User: How can a helical binder cover a patch of nonpolar side chains while accommodating the lysines, arginines and glutamate around it? That is the problem posed by this site on a cytochrome c7-like domain-containing protein from an Acidobacteriota bacterium.

Target: MHLPQAWTFAPLCISLAGLLFAQACARRDVAQPIAFPHRVHAEKKIRCTFCHAGAERNSQATLPSVTLCMSCHSVVKADAPEIVKVKSYLDSKTEIPWRRIYRLDPEAEVFFNHHRHAAAAVPCATCHGDVASRDVLVREVNLEMGFCVRCHRAAQAKFRDARLASDCATCHR

Starting 76-residue minibinder: QRRLRNARRREDYERMREIMYEDYIEKKRKFRRLIKENKDNEELVELLREALRKTKRKFWRAIGRFDEDMEALLEQ

Predicted structure:
């Protein structure tokens, strides 16, 4: 009789299909439209401010354009599946719809200036965590008011007037 | 401020150019290995040589555009 054949295949097929489906769902639930590994770019010694150019000049750090990505990737790994996706954004003249990982609560009414912190030589990792080692970004630092105040208080000698370091109006405008 | 900003931008562009060149050199070495490994297959060798020549042209065109973009940025 054919008992072993039908019995053994049915449990295995169900278990394998369930495992593959669960893995596919988890990968499909990736937060970003492009799988961008900061680690690989940091290992190539690409500066944060090459991609995030606004960090040295503006209140916002800004995100890199697809044109910047393709300035190198037109030849480097140009056939890789993720780079083909980046090229599709360039060809359609649209930007990658990145999901923001680090943002301040807009209801906190905090005026933050990257330029000022870059000029003070504050390392990016102080606020953003060890981004240079990440293949997938996670929010590693809780940027609540206490975080800012602790650092400002410790650095109050760098302010024009030390009392400004933790004055409410310094941040809340 | 402008002179320092442009020096950092130029350094970043030079680093990008080095990365592109290293990638090209690795591709060139791969094609040379494939040609050597298949030396008795004349049709495949000719296809590989044409692919290498196209890779070389694509690379040097990309470098040219990259250098033009850098000069345009530095003039802002």
């Amino acid at each position: 009789m054919h008992l072993p054949q039908a019995w053994t295949f049915a449990p295995l097929c169900i278990s394998l299909a369930g495992l593959l489906f669960a893995q596919a769902c988890a990968r499909r639930d990736v937060a970003q439209p492009i799988a961008f590994p900061h680690r690989v770019h940091a290992e190539k010694k690409i500066r944060c401010t090459f991609c995030h150019a606004g960090a040295e000049r503006n209140s916002q750090a800004t995100l890199p354009s697809v044109t910047l990505c393709m300035s190198c990737h037109s030849v480097v790994k140009a056939d890789a599946p993720e780079i083909v996706k980046v090229k599709s954004y360039l060809d359609s003249k649209t930007e990658i719809p990145w999901r923001r990982i680090y943002r301040l609560d807009p209801e906190a009414e905090v005026f933050f200036n990257h330029h000022r912190h870059a000029a003070a030589a504050v390392p990016c990792a102080t606020c953003h965590g060890d981004v240079a080692s990440r293949d997938v970004l996670v929010r590693e630092v809780n940027l609540e008011m206490g975080f800012c105040v602790r650092c400002h208080r410790a650095a109050q000698a760098k302010f024009r007037d030390a009392r400004l370091a933790s004055d409410c109006a310094t941040c809340h405008r | 401020q402008r002179r320092l900003r442009n020096a950092r931008r130029r350094e970043d562009y030079e680093r990008m150019r080095e990365i592109m060149y290293e990638d090209y050199i690795e591709k060139k070495r791969k094609f040379r290995r494939l040609i050597k490994e298949n030396k008795d297959n004349e049709e495949l060798v000719e296809l590989l040589r044409e692919a290498l020549r196209k890779t070389k042209r694509k690379f040097w065109r990309a470098i040219g555009r990259f250098d033009e973009d850098m000069e345009a940025l530095l003039e802002q």

Advisor: It has to bury greasy surface while leaving charges paired or in water. All structures and outcomes here are computed, with no affinity measured. Mutated residues belong to the binder, and their partners to the target. Each variant is compared with the parent, the best design so far, and replaces it only if favored.

User: What about valine in place of Met16, leucine in place of Met20 and threonine in place of Lys27?

Advisor: Met16 packs against Ile46 and Phe50, Met20 against Cys72, and Lys27 hydrogen-bonds to Val75's backbone. The variant is disfavored by the calculation. No reliable pose emerges; the shorter side chains may not reach all those partners.

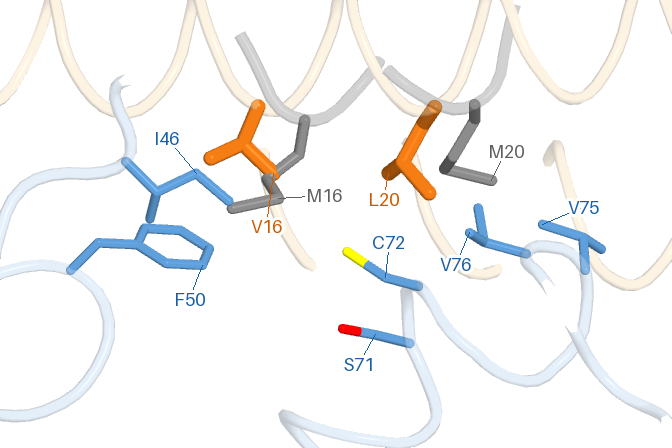
Valine at 16 and leucine at 20 near Ile46, Phe50 and Cys72, with old side chains gray, new ones orange and target residues blue. The close-ups each come from a single predicted structure, whose polar contacts are dashed; only those that persist from model to model count as bonds in the text.

User: Threonine in place of Glu11, glutamate in place of Tyr13, isoleucine in place of Met20 and aspartate in place of Lys58?

Advisor: Glu11 forms a salt bridge with Arg47, while the others touch Phe50, Cys72 and Val75, respectively. The calculation disfavors this set. Its placement is uncertain, but carboxylates probably suit those nonpolar partners poorly.

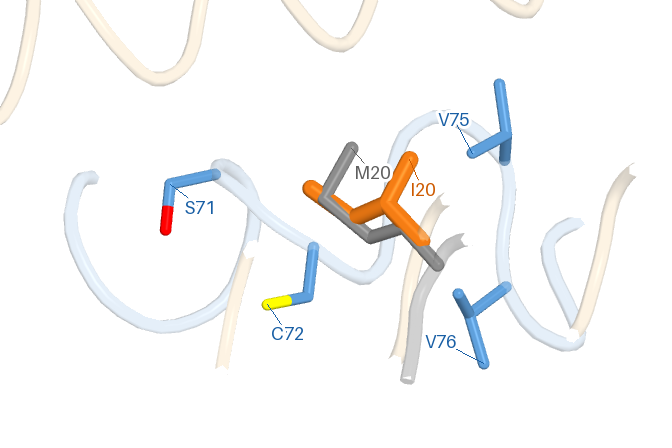
Isoleucine at 20 near Cys72 and Val75.

User: Lysine in place of both Arg5 and Met16, serine in place of Ala62 and tyrosine in place of Phe66?

Advisor: Arg5 grazes Arg57, Met16 covers Ile46 and Phe50, Ala62 meets Val75, and Phe66 meets Ser71. This is disfavored, with no dependable pose. Burying lysine's charge at 16 could be costly.

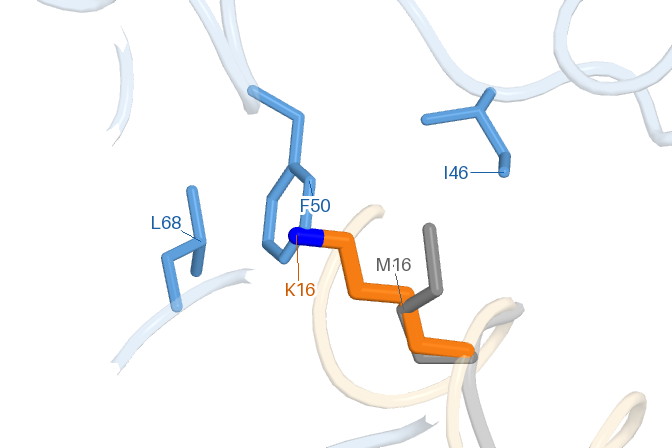
Lysine at 16 near Ile46 and Phe50, overlaid on the parent's pose.

User: Serine in place of Asp12, histidine in place of Met16 and phenylalanine in place of Ile19?

Advisor: Asp12 pairs with Arg47 and touches Phe50, Met16 lies alongside, and Ile19 rests on Lys44 and Ile46. The calculation disfavors the trio and leaves its position unsettled. Serine cannot preserve the salt bridge, which may contribute.

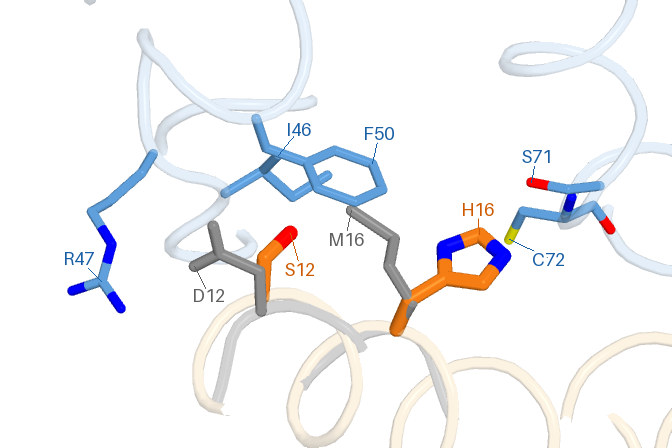
Histidine at 16 and serine at 12 near Ile46, Arg47 and Phe50, overlaid on the parent's pose.

User: Leucine in place of Asp23, asparagine in place of Lys27 and tyrosine in place of Lys58?

Advisor: Asp23 touches Val76, and both lysines contact Val75. The combination is disfavored. New contacts are uncertain, though asparagine may fall short of the backbone that Lys27 reaches.

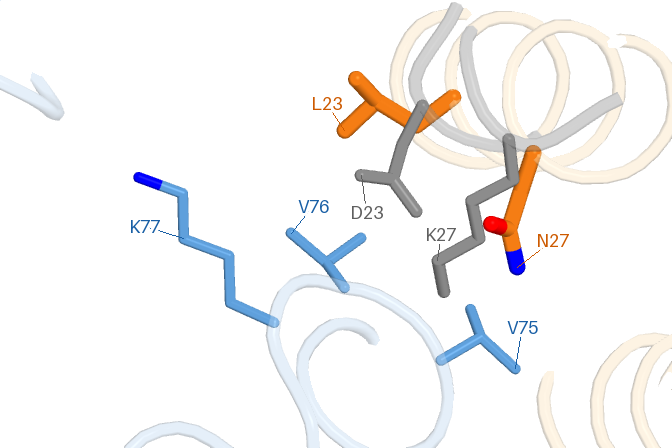
Leucine at 23 and asparagine at 27 near Val75 and Val76.

User: Histidine in place of Arg8, threonine in place of Asp12, phenylalanine in place of Met20 and tryptophan in place of Lys58?

Advisor: The first two pair with Glu56 and Arg47; the others lean on Cys72 and Val75. The calculation disfavors this variant without placing it convincingly. Lost salt bridges or crowding by the rings might be responsible.

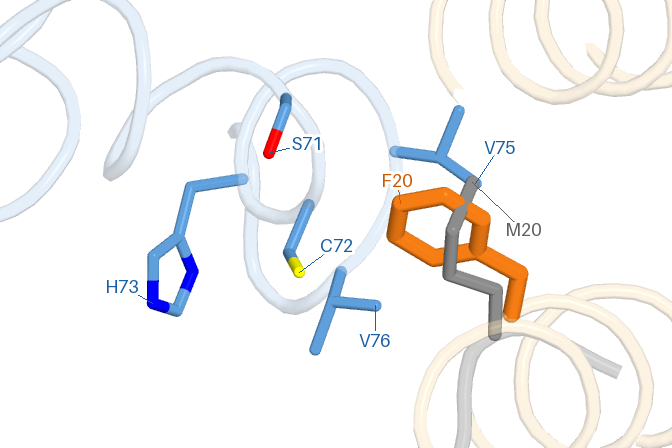
Phenylalanine at 20 near Cys72 and Val75.

User: Aspartate in place of Tyr13, methionine in place of Lys58 and tyrosine in place of Phe66?

Advisor: The originals lie against Phe50, Val75 and Ser71, respectively. These mutations are disfavored together, and the pose is unresolved. Aspartate presumably covers Phe50 less well than a ring does.

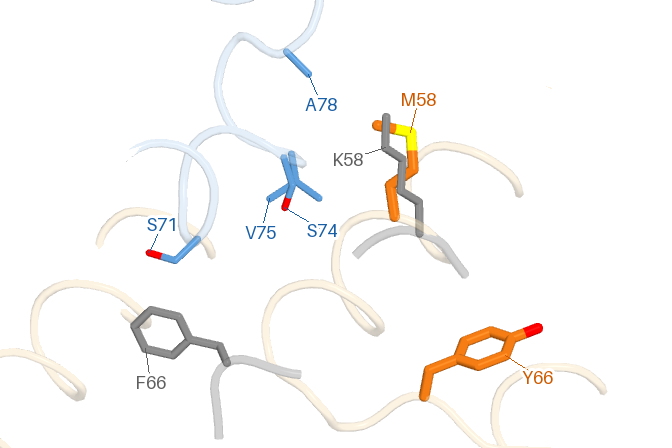
Methionine at 58 and tyrosine at 66 near Val75 and Ser71, overlaid on the parent's pose.

User: Leucine in place of both Glu11 and Asp23, and tyrosine in place of Arg65?

Advisor: Glu11 pairs with Arg47, Asp23 touches Val76, and Arg65 brushes Ser74. The calculation disfavors the change, giving no trustworthy arrangement. Removing two acids may hurt beside a site rich in positive charge.

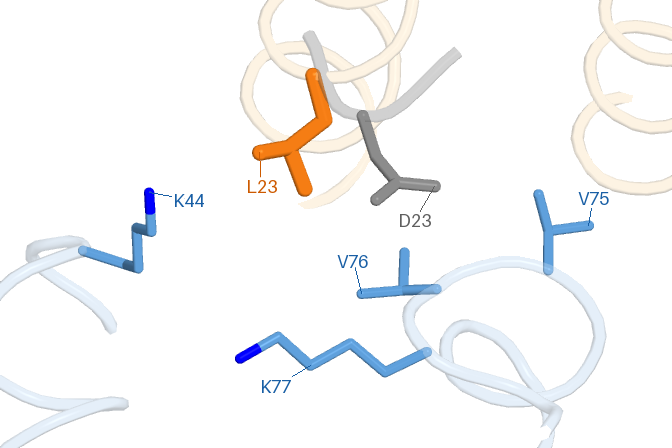
Leucine at 23 near Lys44, Val76 and Lys77.

User: Valine in place of Asp12, and tyrosine in place of both Ile19 and Phe59?

Advisor: Asp12 contacts Arg47 and Phe50, Ile19 contacts Lys44 and Ile46, and Phe59 skims Val75. This variant is disfavored and cannot be positioned reliably. Valine offers Arg47 no countercharge and is a weak helix former, either of which could matter.

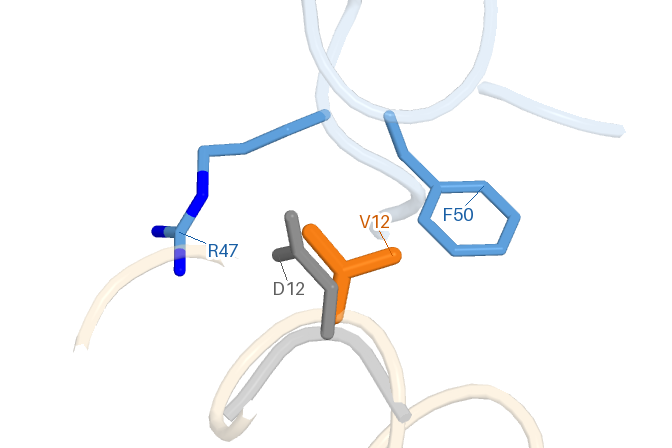
Valine at 12 near Arg47 and Phe50, overlaid on the parent's pose.

User: Methionine in place of Arg8, asparagine in place of Asp12 and glutamate in place of Arg15?

Advisor: Arg8 pairs with Glu56, Asp12 with Arg47, and Arg15 hydrogen-bonds to Lys44's backbone. The calculation disfavors the result. Its pose is doubtful, perhaps because both salt bridges are removed.

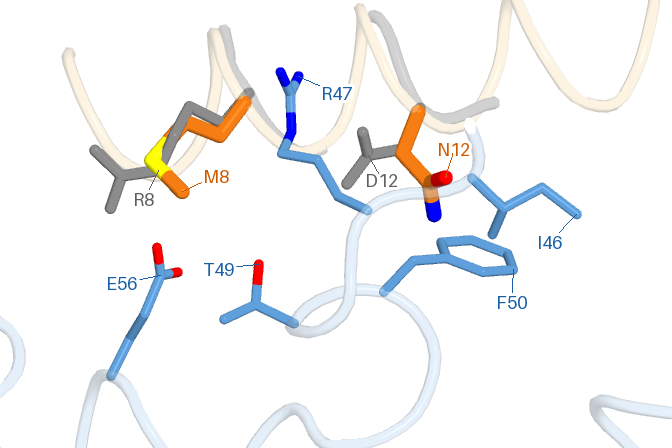
Methionine at 8 and asparagine at 12 near Glu56 and Arg47, overlaid on the parent's pose.

User: Glutamate in place of Met16, tyrosine in place of Ile19 and leucine in place of Phe66?

Advisor: Met16 and Ile19 share Ile46, also touching Phe50 and Lys44 respectively, while Phe66 meets Ser71. The set is disfavored, with no clear docking arrangement. Charge at 16 is again a plausible culprit.

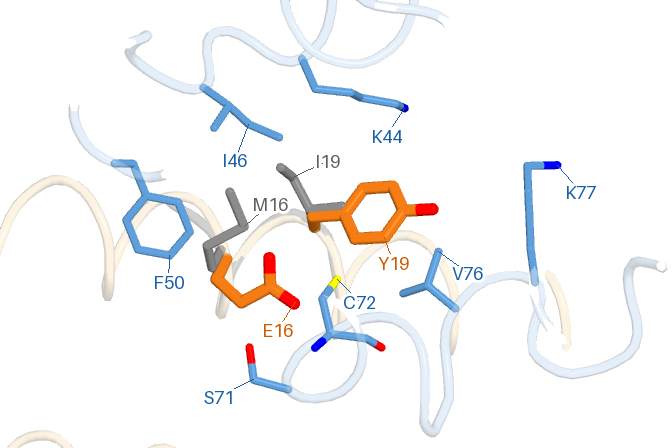
Glutamate at 16 and tyrosine at 19 near Lys44, Ile46 and Phe50, overlaid on the parent's pose.

User: Isoleucine in place of Met16, glutamine in place of Arg17 and glycine in place of Asp40?

Advisor: Met16 covers Ile46 and Phe50; Arg17 and the loop residue Asp40 have no steady partner. The calculation favors this variant, which becomes the parent. Ile16 keeps both contacts and adds Cys72, the other two still make none, and Lys58 leaves Val75. Isoleucine, one carbon larger than valine, may fill this nonpolar patch well, though its effect is not isolated.

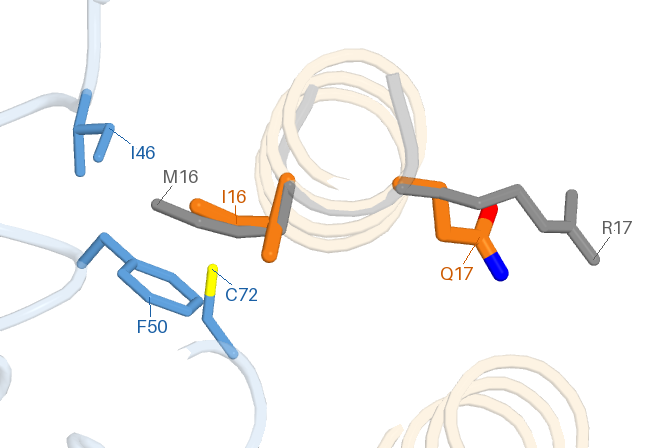
Isoleucine at 16 and glutamine at 17, with the target's Ile46, Phe50 and Cys72.

User: Glutamate in place of Arg5, tryptophan in place of Arg15 and leucine in place of Met20?

Advisor: Arg5 grazes Arg57, Arg15 bonds to Lys44's backbone, and Met20 now touches Cys72 and Val75. This is strongly favored by the calculation, and all three carry forward. Glu5 packs against Arg57, and Leu20 keeps only Cys72. Trp15 hydrogen-bonds to the backbone of Lys44 and Lys45 and lies against Lys45. Elsewhere, Arg9 gains packing and a backbone hydrogen bond with Phe50, and Arg65 bonds to Ser74.

Tryptophan plausibly helps by supplying a donor and a broad ring without positive charge. Credit remains shared, and Leu20 also appeared in a disfavored variant.

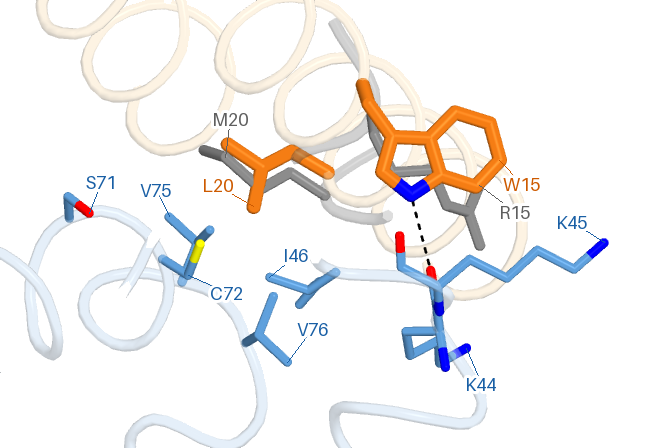
Leucine at 20 and tryptophan at 15 near Cys72, Lys44 and Lys45.

User: Glutamine in place of both Arg9 and Glu11, and tyrosine in place of Trp15?

Advisor: These residues engage Phe50, Arg47 and the Lys44–Lys45 stretch, respectively. The calculation strongly disfavors the variant. No credible pose remains, possibly because three polar anchors change at once.

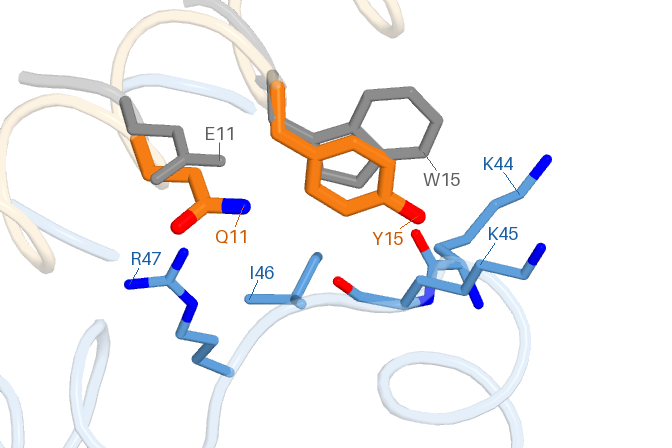
Tyrosine at 15 and glutamine at 11 near Lys44, Lys45 and Arg47, overlaid on the parent's pose.

User: Glutamine in place of Glu11, lysine in place of Tyr13 and valine in place of Trp15?

Advisor: Glu11 pairs with Arg47, Tyr13 covers Phe50, and Trp15 holds Lys44 and Lys45. This is disfavored by a wide margin, and its contacts cannot be established. Losing two rings and a salt bridge is the likely cost.

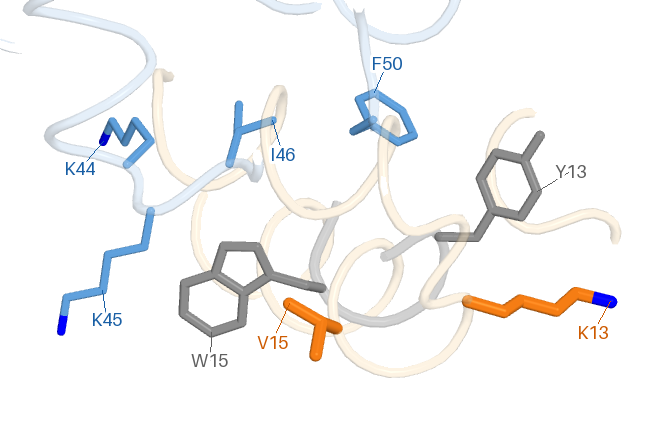
Valine at 15 and lysine at 13 near Lys45 and Phe50, overlaid on the parent's pose.

User: Arginine in place of both Glu5 and Glu50, lysine in place of Glu37 and methionine in place of Asp69?

Advisor: Only Glu5 has a steady partner, Arg57. The calculation favors the combination, making it the parent. The restored Arg5 packs against Arg57 despite their like charges, Met69 brushes Ser71, and the binder's Lys37 and Arg50 make no lasting contact. These contacts do not explain the gain.

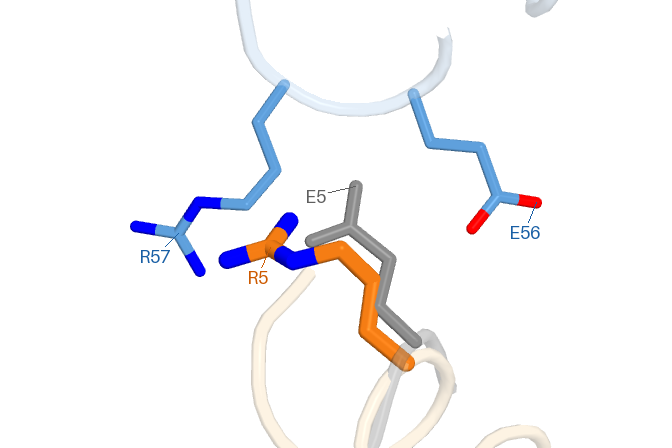
Arginine at 5 near Glu56 and Arg57.

User: Leucine in place of Arg9, tyrosine in place of Leu20, glutamate in place of Asp23 and isoleucine in place of Phe66?

Advisor: Their partners are Phe50, Cys72, Val76 and Ser71, in that order. The variant is heavily disfavored by the calculation, with no secure placement. Leucine cannot reproduce arginine's hydrogen bond, and tyrosine may crowd Cys72.

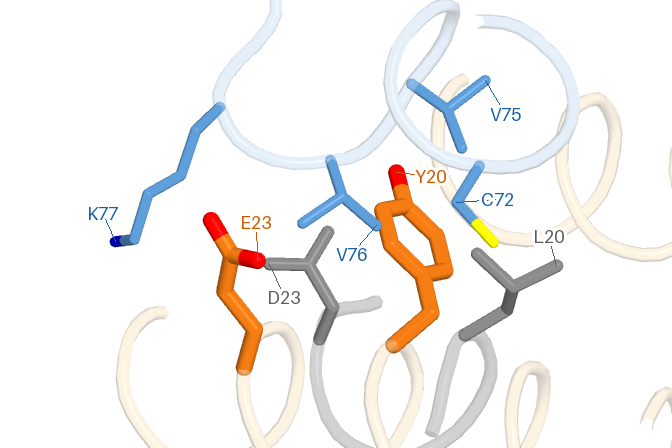
Tyrosine at 20 and glutamate at 23 near Cys72 and Val76.

User: Which design is best overall, and what does this target want?

Advisor: The best has a confidently predicted interface and is strongly favored over the start. It carries Trp15, Ile16, Gln17, Leu20, Lys37, Gly40, Arg50 and Met69.

Best design: QRRLRNARRREDYEWIQEILYEDYIEKKRKFRRLIKKNKGNEELVELLRRALRKTKRKFWRAIGRFDEMMEALLEQ

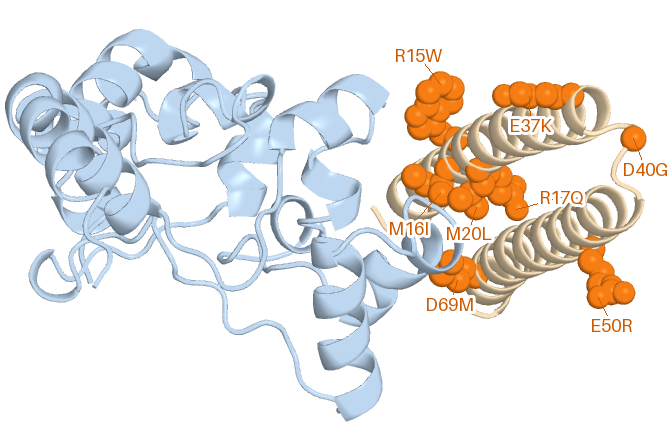
The final complex, with the target pale blue, the binder pale orange and side chains differing from the start as orange spheres.

Advisor: The predictions favor a first helix with aliphatic Ile16, Ile19 and Leu20 over the target's Ile46, Phe50 and Cys72, and aromatic Tyr13 against Phe50. Around that center, they favor acids at 11 and 12 for Arg47, arginine at 8 for Glu56 and at 9 for Phe50's backbone, and tryptophan at 15 for Lys44's backbone and Lys45's side chain. Asp23 and Lys27 meet Val76 and Val75, while the second helix adds small Ala62 against Val75, Arg65 bonding to Ser74 and Phe66 against Ser71.

They argue against charge at 13 or 16, rings at 19 or 20, and removing Arg47's acidic partners. Because every variant combines mutations, each of these preferences is an inference.